The target is a DNA mismatch repair protein, or possibly one domain of it, from an unclassified Caudoviricetes virus.

Target sequence: MDIRSKVFETVENAVNNDKRYNEYFIIVRGDGFYYVVGKDAITLRLILDLNSCKDMVSFASDKLDEILSKIIRNGFRVAIIPIK

Starting nanobody, numbered sequentially along the chain: QVQLVESGGGLVQAGGSLRLSCAASGRTISTYGMGWFRQAPGKEREFVAAIPGFSDSTYYADSVKGRFTISRDNAKNTVYLQMNSLKPEDTAVYYCAAAPEGVVLVREPSEVAYWGQGTQVTVSS

In silico complex, binder last:
């Protein structure tokens, strides 16, 4: 299963197991990278002023503090979950 | 099971300083959103400061910005609140708070999964 499919499934399973995740901006933690998919990816591209049309955004682990701060400043509640 | 135990409260004159500690046990705090809330008599519990899981960024209520500092020592599994330039209005019971697993920031009481017992801070004029 490719990385995109694993990330989408991880998010779907998390929300199905705990409906509180519907209230959160969800970041998926992988090995060396973080991933954001779906509507949250669209939101993140707007926050970061990116012109990609992809429904997944990835970033290296050393970018987390910068990116997380921007998401929080924009008023989102954030969860980070490990890739499954 | 996460347990949070606050300490460092007490009586202090206006303009003084206190440092609160929140020792956590049961799980490491590095992946938890951690925070401090306070409750004055007759008021609802209000947000004071937060530090996210996975990050060293810090967030403050407007009323305490520039005077209070939240920090974390992951090796000691402890969160601190350094309170400087204390005012009588800061008098309250201060509570350490932890988010549910996965949730990286707590700024509302309804988001909190674990509370400490609270420590009284009294600032005399």
């Amino acid at each position: 299963m490719d990385i995109r499919s694993k990330v989408f499934e991880t998010v779907e399973n998390a929300v199905n197991n705990d409906k509180r995740y519907n209230e959160y901006f969800i970041i998926v933690r992988g090995d060396g990278f973080y991933y954001v998919v779906g509507k949250d990816a669209i939101t993140l591209r707007l926050i970061l002023d990116l012109n990609s049309c992809k429904d997944m955004v990835s970033f290296a682990s050393d970018k987390l503090d910068e990116i997380l701060s921007k998401i929080i400043r924009n008023g989102f509640r954030v969860a980070i979950i490990p890739i499954k | 099971q996460v347990q949070l135990v606050e300490s460092g409260g007490g009586l202090v004159q206006a303009g003084g300083s206190l440092r609160l500690s929140c020792a956590a046990s049961g799980r490491t705090i590095s992946t938890y959103g951690m925070g401090w809330f306070r409750q004055a008599p007759g008021k609802e519990r209000e947000f004071v400061a937060a530090i996210p899981g996975f990050s060293d960024s810090t967030y403050y209520a407007d009323s305490v910005k520039g005077r209070f500092t939240i920090s974390r020592d992951n090796a000691k599994n402890t969160v601190y609140l350094q309170m400087n330039s204390l005012k009588p209005e800061d008098t309250a019971v201060y509570y350490c708070a932890a988010a549910p697993e996965g949730v990286v920031l707590v700024r509302e009481p309804s988001e909190v999964a674990y509370w400490g017992q609270g420590t009284q801070v009294t600032v005399s004029s």

All structures and outcomes here are computed predictions, and none has been confirmed by experiment.

Step 1. What happens when Val104 in the binder's CDR3 is changed to Trp?

Result: Predicted affinity decreases sharply, and the starting design remains the parent sequence. Val104 packs against the target's strand residues Val78 and Ile80 and makes a backbone-to-backbone hydrogen bond with Val78. The Trp variant has no reliable pose, perhaps because a large ring cannot fit where the backbones run so close.

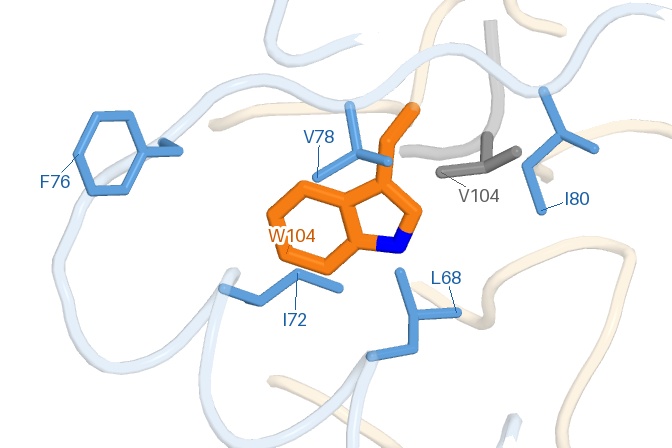
Val104 to Trp overlaid on the parent's pose, with the old side chain gray, the new one orange, and target residues, including Val78 and Ile80, blue. These views use one predicted model apiece and draw its polar contacts as dashes; a bond that most other predictions lack is treated as absent in the text.

Step 2. How does the binder respond to Pro52 to Val, in CDR2?

Result: This substitution is predicted to improve binding greatly and enters the parent sequence. Pro52 rests on the target's helix at Leu68, whereas Val rests on Ile72. Binder Ser55 loses its hydrogen bond to target Asp65. The contacts hardly explain so large a gain, though Val may let the loop settle better.

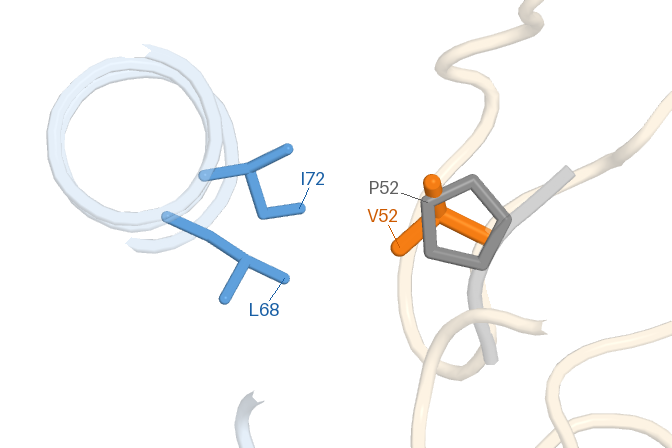
Pro52 to Val, with target Leu68 and Ile72.

Step 3. What is the effect of Glu101 to Asp, in CDR3?

Result: It is expected to hurt badly and is dropped. Glu101 only grazes the target's Tyr21. Asp forms a backbone hydrogen bond to that residue, and binder Ser55 regains its bond to target Asp65. These added bonds leave the outcome unexplained.

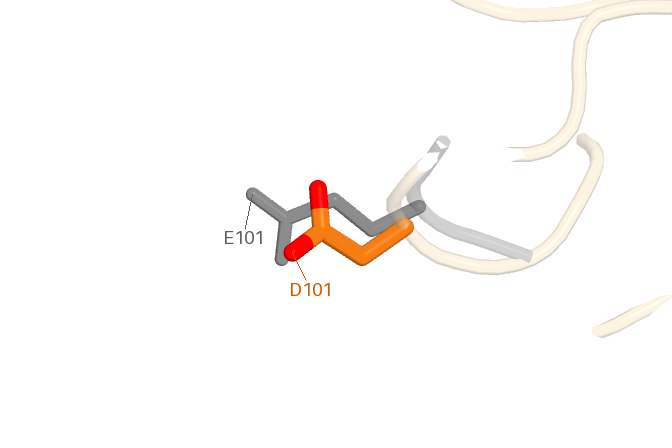
Glu101 to Asp, with no target residue near enough to draw.

Step 4. How does Phe54 to Tyr, in CDR2, fare?

Result: The substitution is predicted to be harmful, so Phe stays. Both rings lie against the target's Arg29, Leu64 and Ile80. Since the partners are unchanged, the cost may come from placing a hydroxyl in partly nonpolar surroundings.

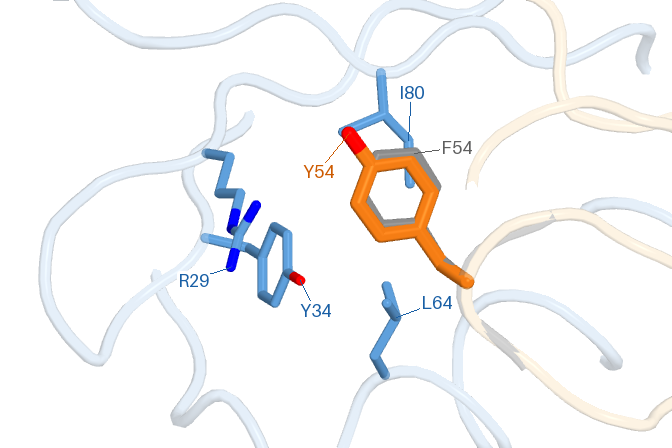
Phe54 to Tyr, with target Arg29, Tyr34, Leu64 and Ile80.

Step 5. What follows from Ser57 to Leu, also in CDR2?

Result: Predicted affinity increases, and Leu57 joins Val52 in the parent sequence. Ser57 only brushes the target's Ser69, while Leu spreads over Asp65, Leu68 and Ser69 on the helix. Binder Ser55 recovers its hydrogen bond to target Asp65. The broader coverage probably outweighs two packing losses, binder Val52 on target Ile72 and binder Val104 on target Leu68.

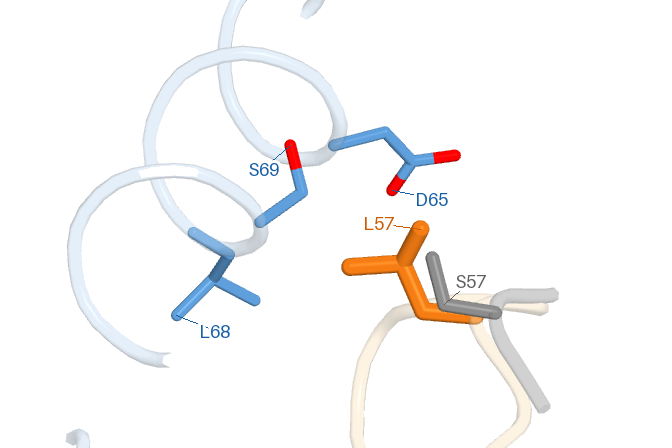
Ser57 to Leu, with target Asp65, Leu68 and Ser69.

Step 6. What does Leu57 to Lys do?

Result: It is predicted to impair binding severely, and Leu is kept. Leu's packing on the target's Asp65, Leu68 and Ser69 shrinks to a faint contact with Ser69. Lys makes no salt bridge with Asp65, so it seems to give up nonpolar contact for nothing in return.

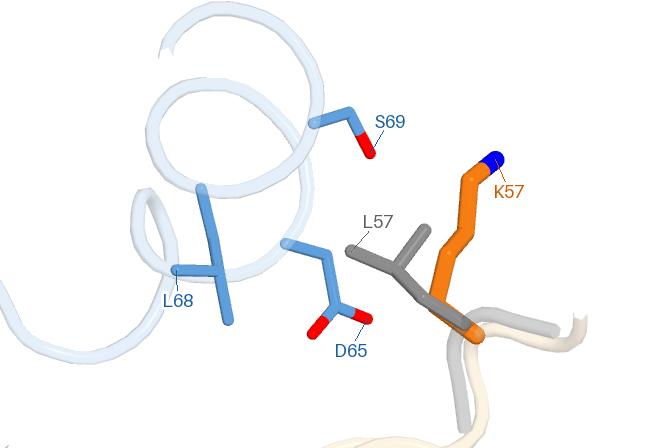
Leu57 to Lys, with target Asp65, Leu68 and Ser69.

Step 7. Back in CDR3, what comes of Val104 to Tyr?

Result: A large decrease in affinity is predicted, so Val remains. In place of Val's snug fit against the target's Val78 and Ile80, the variant gives no dependable binding arrangement. As with Trp, bulk may disrupt the backbone pairing.

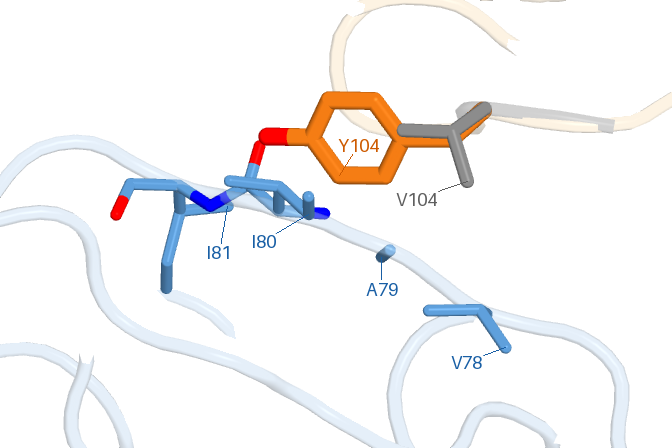
Val104 to Tyr overlaid on the parent's pose, with target Val78, Ala79, Ile80 and Ile81.

Step 8. And Val104 to Phe?

Result: This is predicted to be very harmful and is set aside. Again the variant cannot be placed with confidence, whereas Val sits against the target's Val78 and Ile80. Phe has no polar group, so ring size or shape is the likely problem shared by all three aromatics.

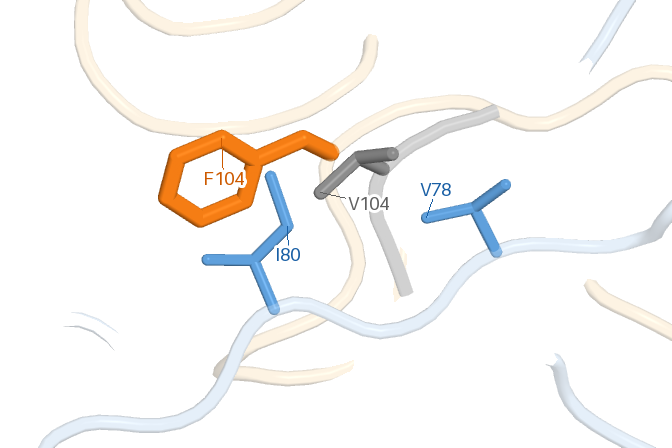
Val104 to Phe, with target Val78 and Ile80.

Step 9. What is the outcome of Phe54 to Thr?

Result: The substitution is predicted to be harmless but brings no gain, so Phe is retained. Phe's packing on the target's Arg29 and Ile80 gives way to light contacts with Arg29, Tyr34, Leu64 and Ile80. The ring appears dispensable. Thr also carries a hydroxyl, so Tyr's penalty may reflect how far its hydroxyl reaches.

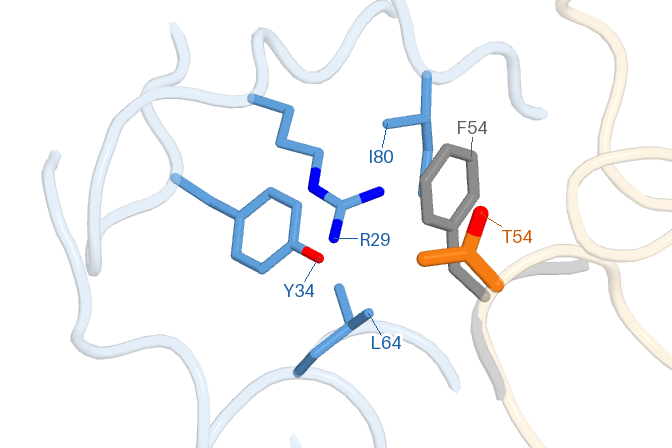
Phe54 to Thr, with target Arg29, Tyr34, Leu64 and Ile80.

Step 10. How does Leu57 to Ala compare with the parent sequence?

Result: Predicted affinity decreases, and Leu stays. Leu covers the target's Asp65, Leu68 and Ser69, but Ala holds no lasting contact. Binder Ser55 loses its bond to target Asp65, while binder Val104 gains packing on target Leu68. A methyl group is probably too short to cover this part of the helix.

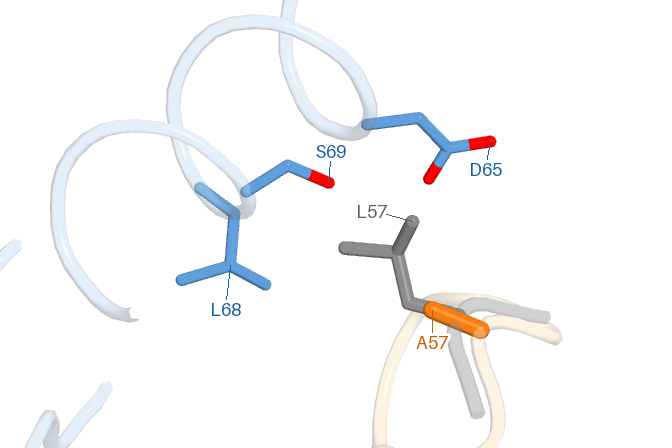
Leu57 to Ala, with target Asp65, Leu68 and Ser69.

Step 11. What happens with Ser55 to Ala, in CDR2?

Result: Predicted affinity is essentially unchanged, and Ser is kept. Its hydrogen bond to the target's Asp65 is replaced by slight contact with Asp65 and Leu68. Binder Asp56 moves near the similarly charged Asp65, and binder Val104 gains packing on target Leu68. The hydrogen bond seems either minor or easily compensated.

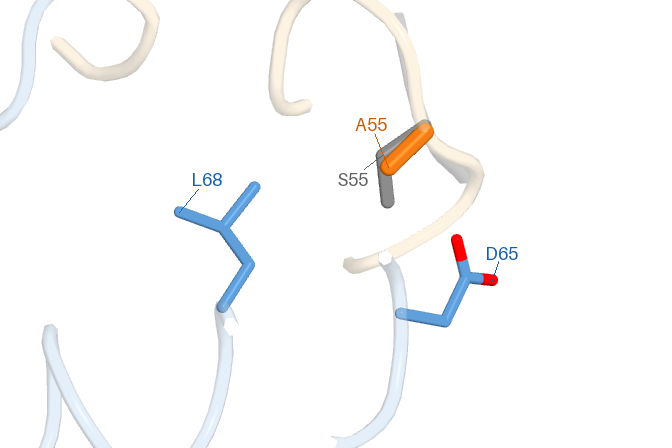
Ser55 to Ala, with target Asp65 and Leu68.

Step 12. What does Leu57 to Ile do to the design?

Result: It is expected neither to help nor to hurt, so the parent sequence keeps Leu. Ile covers the same target residues, Asp65, Leu68 and Ser69. Binder Val52 gains packing on target Leu68, and binder Ser55 loses its bond to target Asp65. Nonpolar bulk apparently matters more here than where the side chain branches.

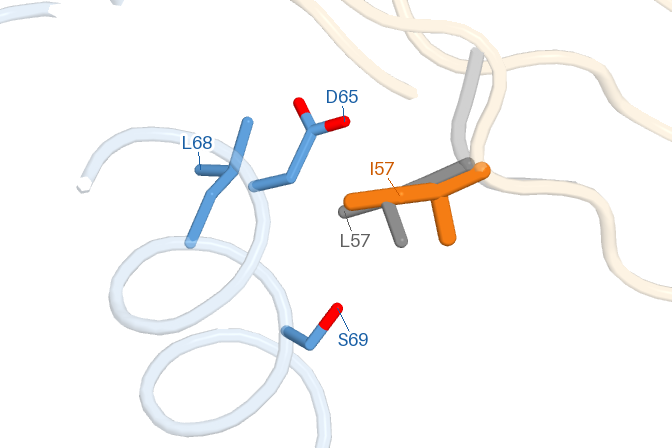
Leu57 to Ile, with target Asp65, Leu68 and Ser69.

Step 13. What is the effect of Gly53 to Leu, in CDR2?

Result: The substitution is predicted to be helpful, and the parent sequence now carries Val52, Leu53 and Leu57. Gly only skims the target's Leu68, and Leu skims both Leu68 and Ile80. Binder Asp56 also comes close to target Asp65, normally an unfavorable pairing. The contacts explain little, but replacing a flexible Gly may steady the loop.

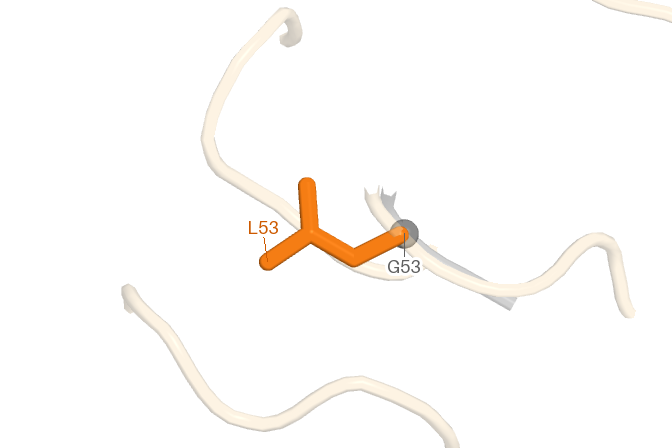
Gly53 to Leu, with no target residue near enough to draw.

Step 14. How does Val52 to Phe turn out?

Result: Binding is predicted to be strongly impaired, and Val remains. Val52 lies lightly against the target's Leu68 and Ile72. Phe presses on Ile72, and binder Val104 gains contact with target Leu68. However, binder Leu57 loses its packing on target Leu68 and Ser69, as does binder Tyr59 on target Ile72. The ring seems to pry its neighbors off the helix.

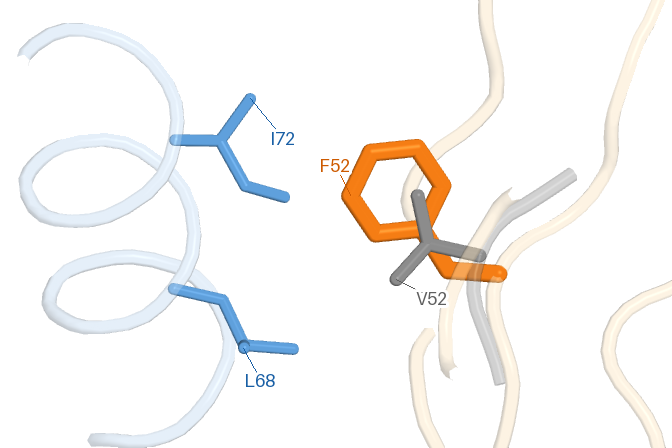
Val52 to Phe, with target Leu68 and Ile72.

Step 15. What about Val52 to Ile?

Result: This is expected to hurt and is not carried forward. Ile packs against the target's Leu68, where Val makes only light contact with Leu68 and Ile72. The firmer contact does not account for the loss, but together with Phe it suggests there is little room beyond Val's size.

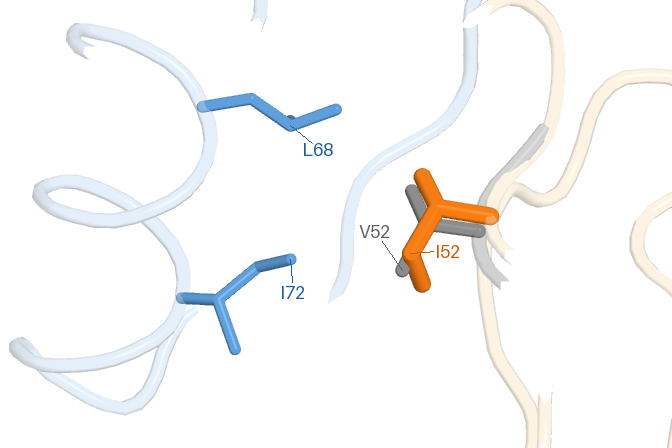
Val52 to Ile, with target Leu68 and Ile72.

Step 16. What comes of Leu53 to Ile?

Result: A decrease in affinity is predicted, so Leu is retained. Leu's glancing contacts with the target's Leu68 and Ile80 become closer packing on Ile80 alone. Ile branches next to the backbone, which may suit this loop less well, although the contacts do not settle the cause.

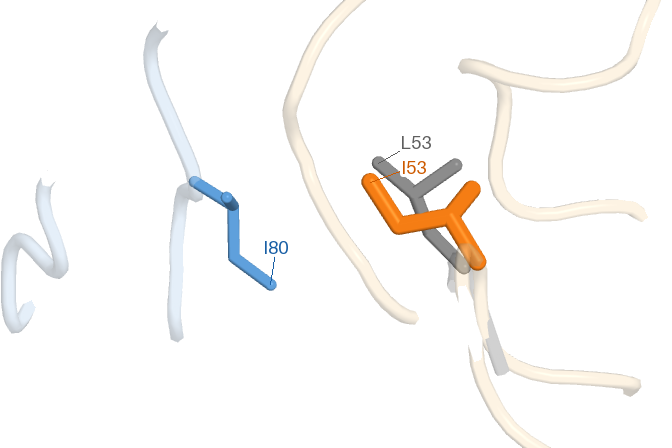
Leu53 to Ile, with target Ile80.

Step 17. How does the binder respond to Ser55 to Arg?

Result: The substitution is predicted to be very harmful, and Ser stays. Ser55 hydrogen-bonds to the target's Asp65. Arg could in principle form a salt bridge there, yet the variant has no trustworthy pose. Since Ala is tolerated, Arg's size or charge is a likelier cause than the missing hydroxyl.

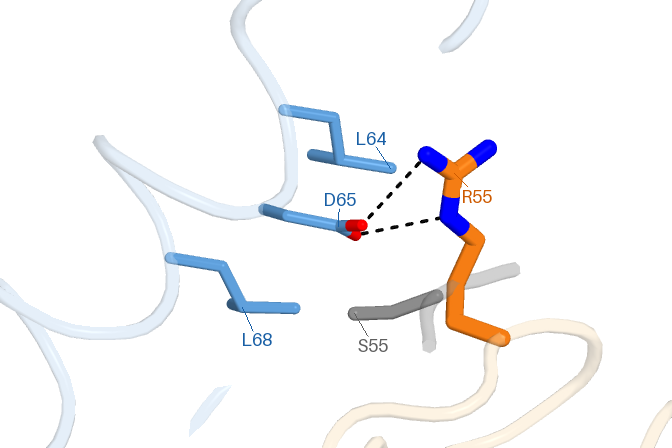
Ser55 to Arg, with target Leu64, Asp65 and Leu68.

The best design combines Pro52 to Val, Gly53 to Leu and Ser57 to Leu. It has a confidently modelled interface and is predicted to bind far better than the starting nanobody.

Final sequence: QVQLVESGGGLVQAGGSLRLSCAASGRTISTYGMGWFRQAPGKEREFVAAIVLFSDLTYYADSVKGRFTISRDNAKNTVYLQMNSLKPEDTAVYYCAAAPEGVVLVREPSEVAYWGQGTQVTVSS

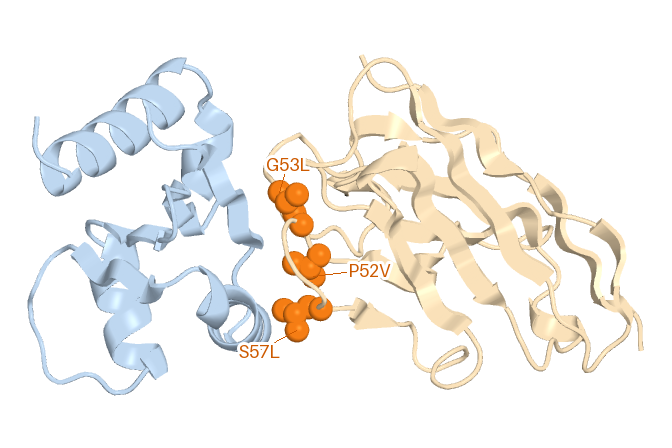
The whole final complex, with the target pale blue, the binder pale orange and the side chains that differ from the start as orange spheres.

Against this target, the predictions favor a binder that pairs with the strand and covers the neighboring helix. In CDR3, Gly102 and Val104 make backbone hydrogen bonds with the target's Ile80 and Val78. Binder position 104 favors compact Val over every aromatic tried, and position 101 favors Glu over Asp. Further contacts, never varied directly, come from binder Val103 on target Tyr24, binder Tyr59 and Leu105 on target Ile72, and a salt bridge from binder Glu111 to target Arg77.

In CDR2, the predictions favor nonpolar side chains of the appropriate size: Val at 52, Leu at 53, and Leu or Ile at 57 to cover the target's Asp65, Leu68 and Ser69. Binder position 54 accepts Phe or Thr, and 55 accepts small Ser or Ala. They disfavor Pro, Ile or Phe at 52, Gly or Ile at 53, Tyr at 54 and short side chains at 57. They also argue against Arg at 55 and Lys at 57, despite the nearby negative charge of the target's Asp65.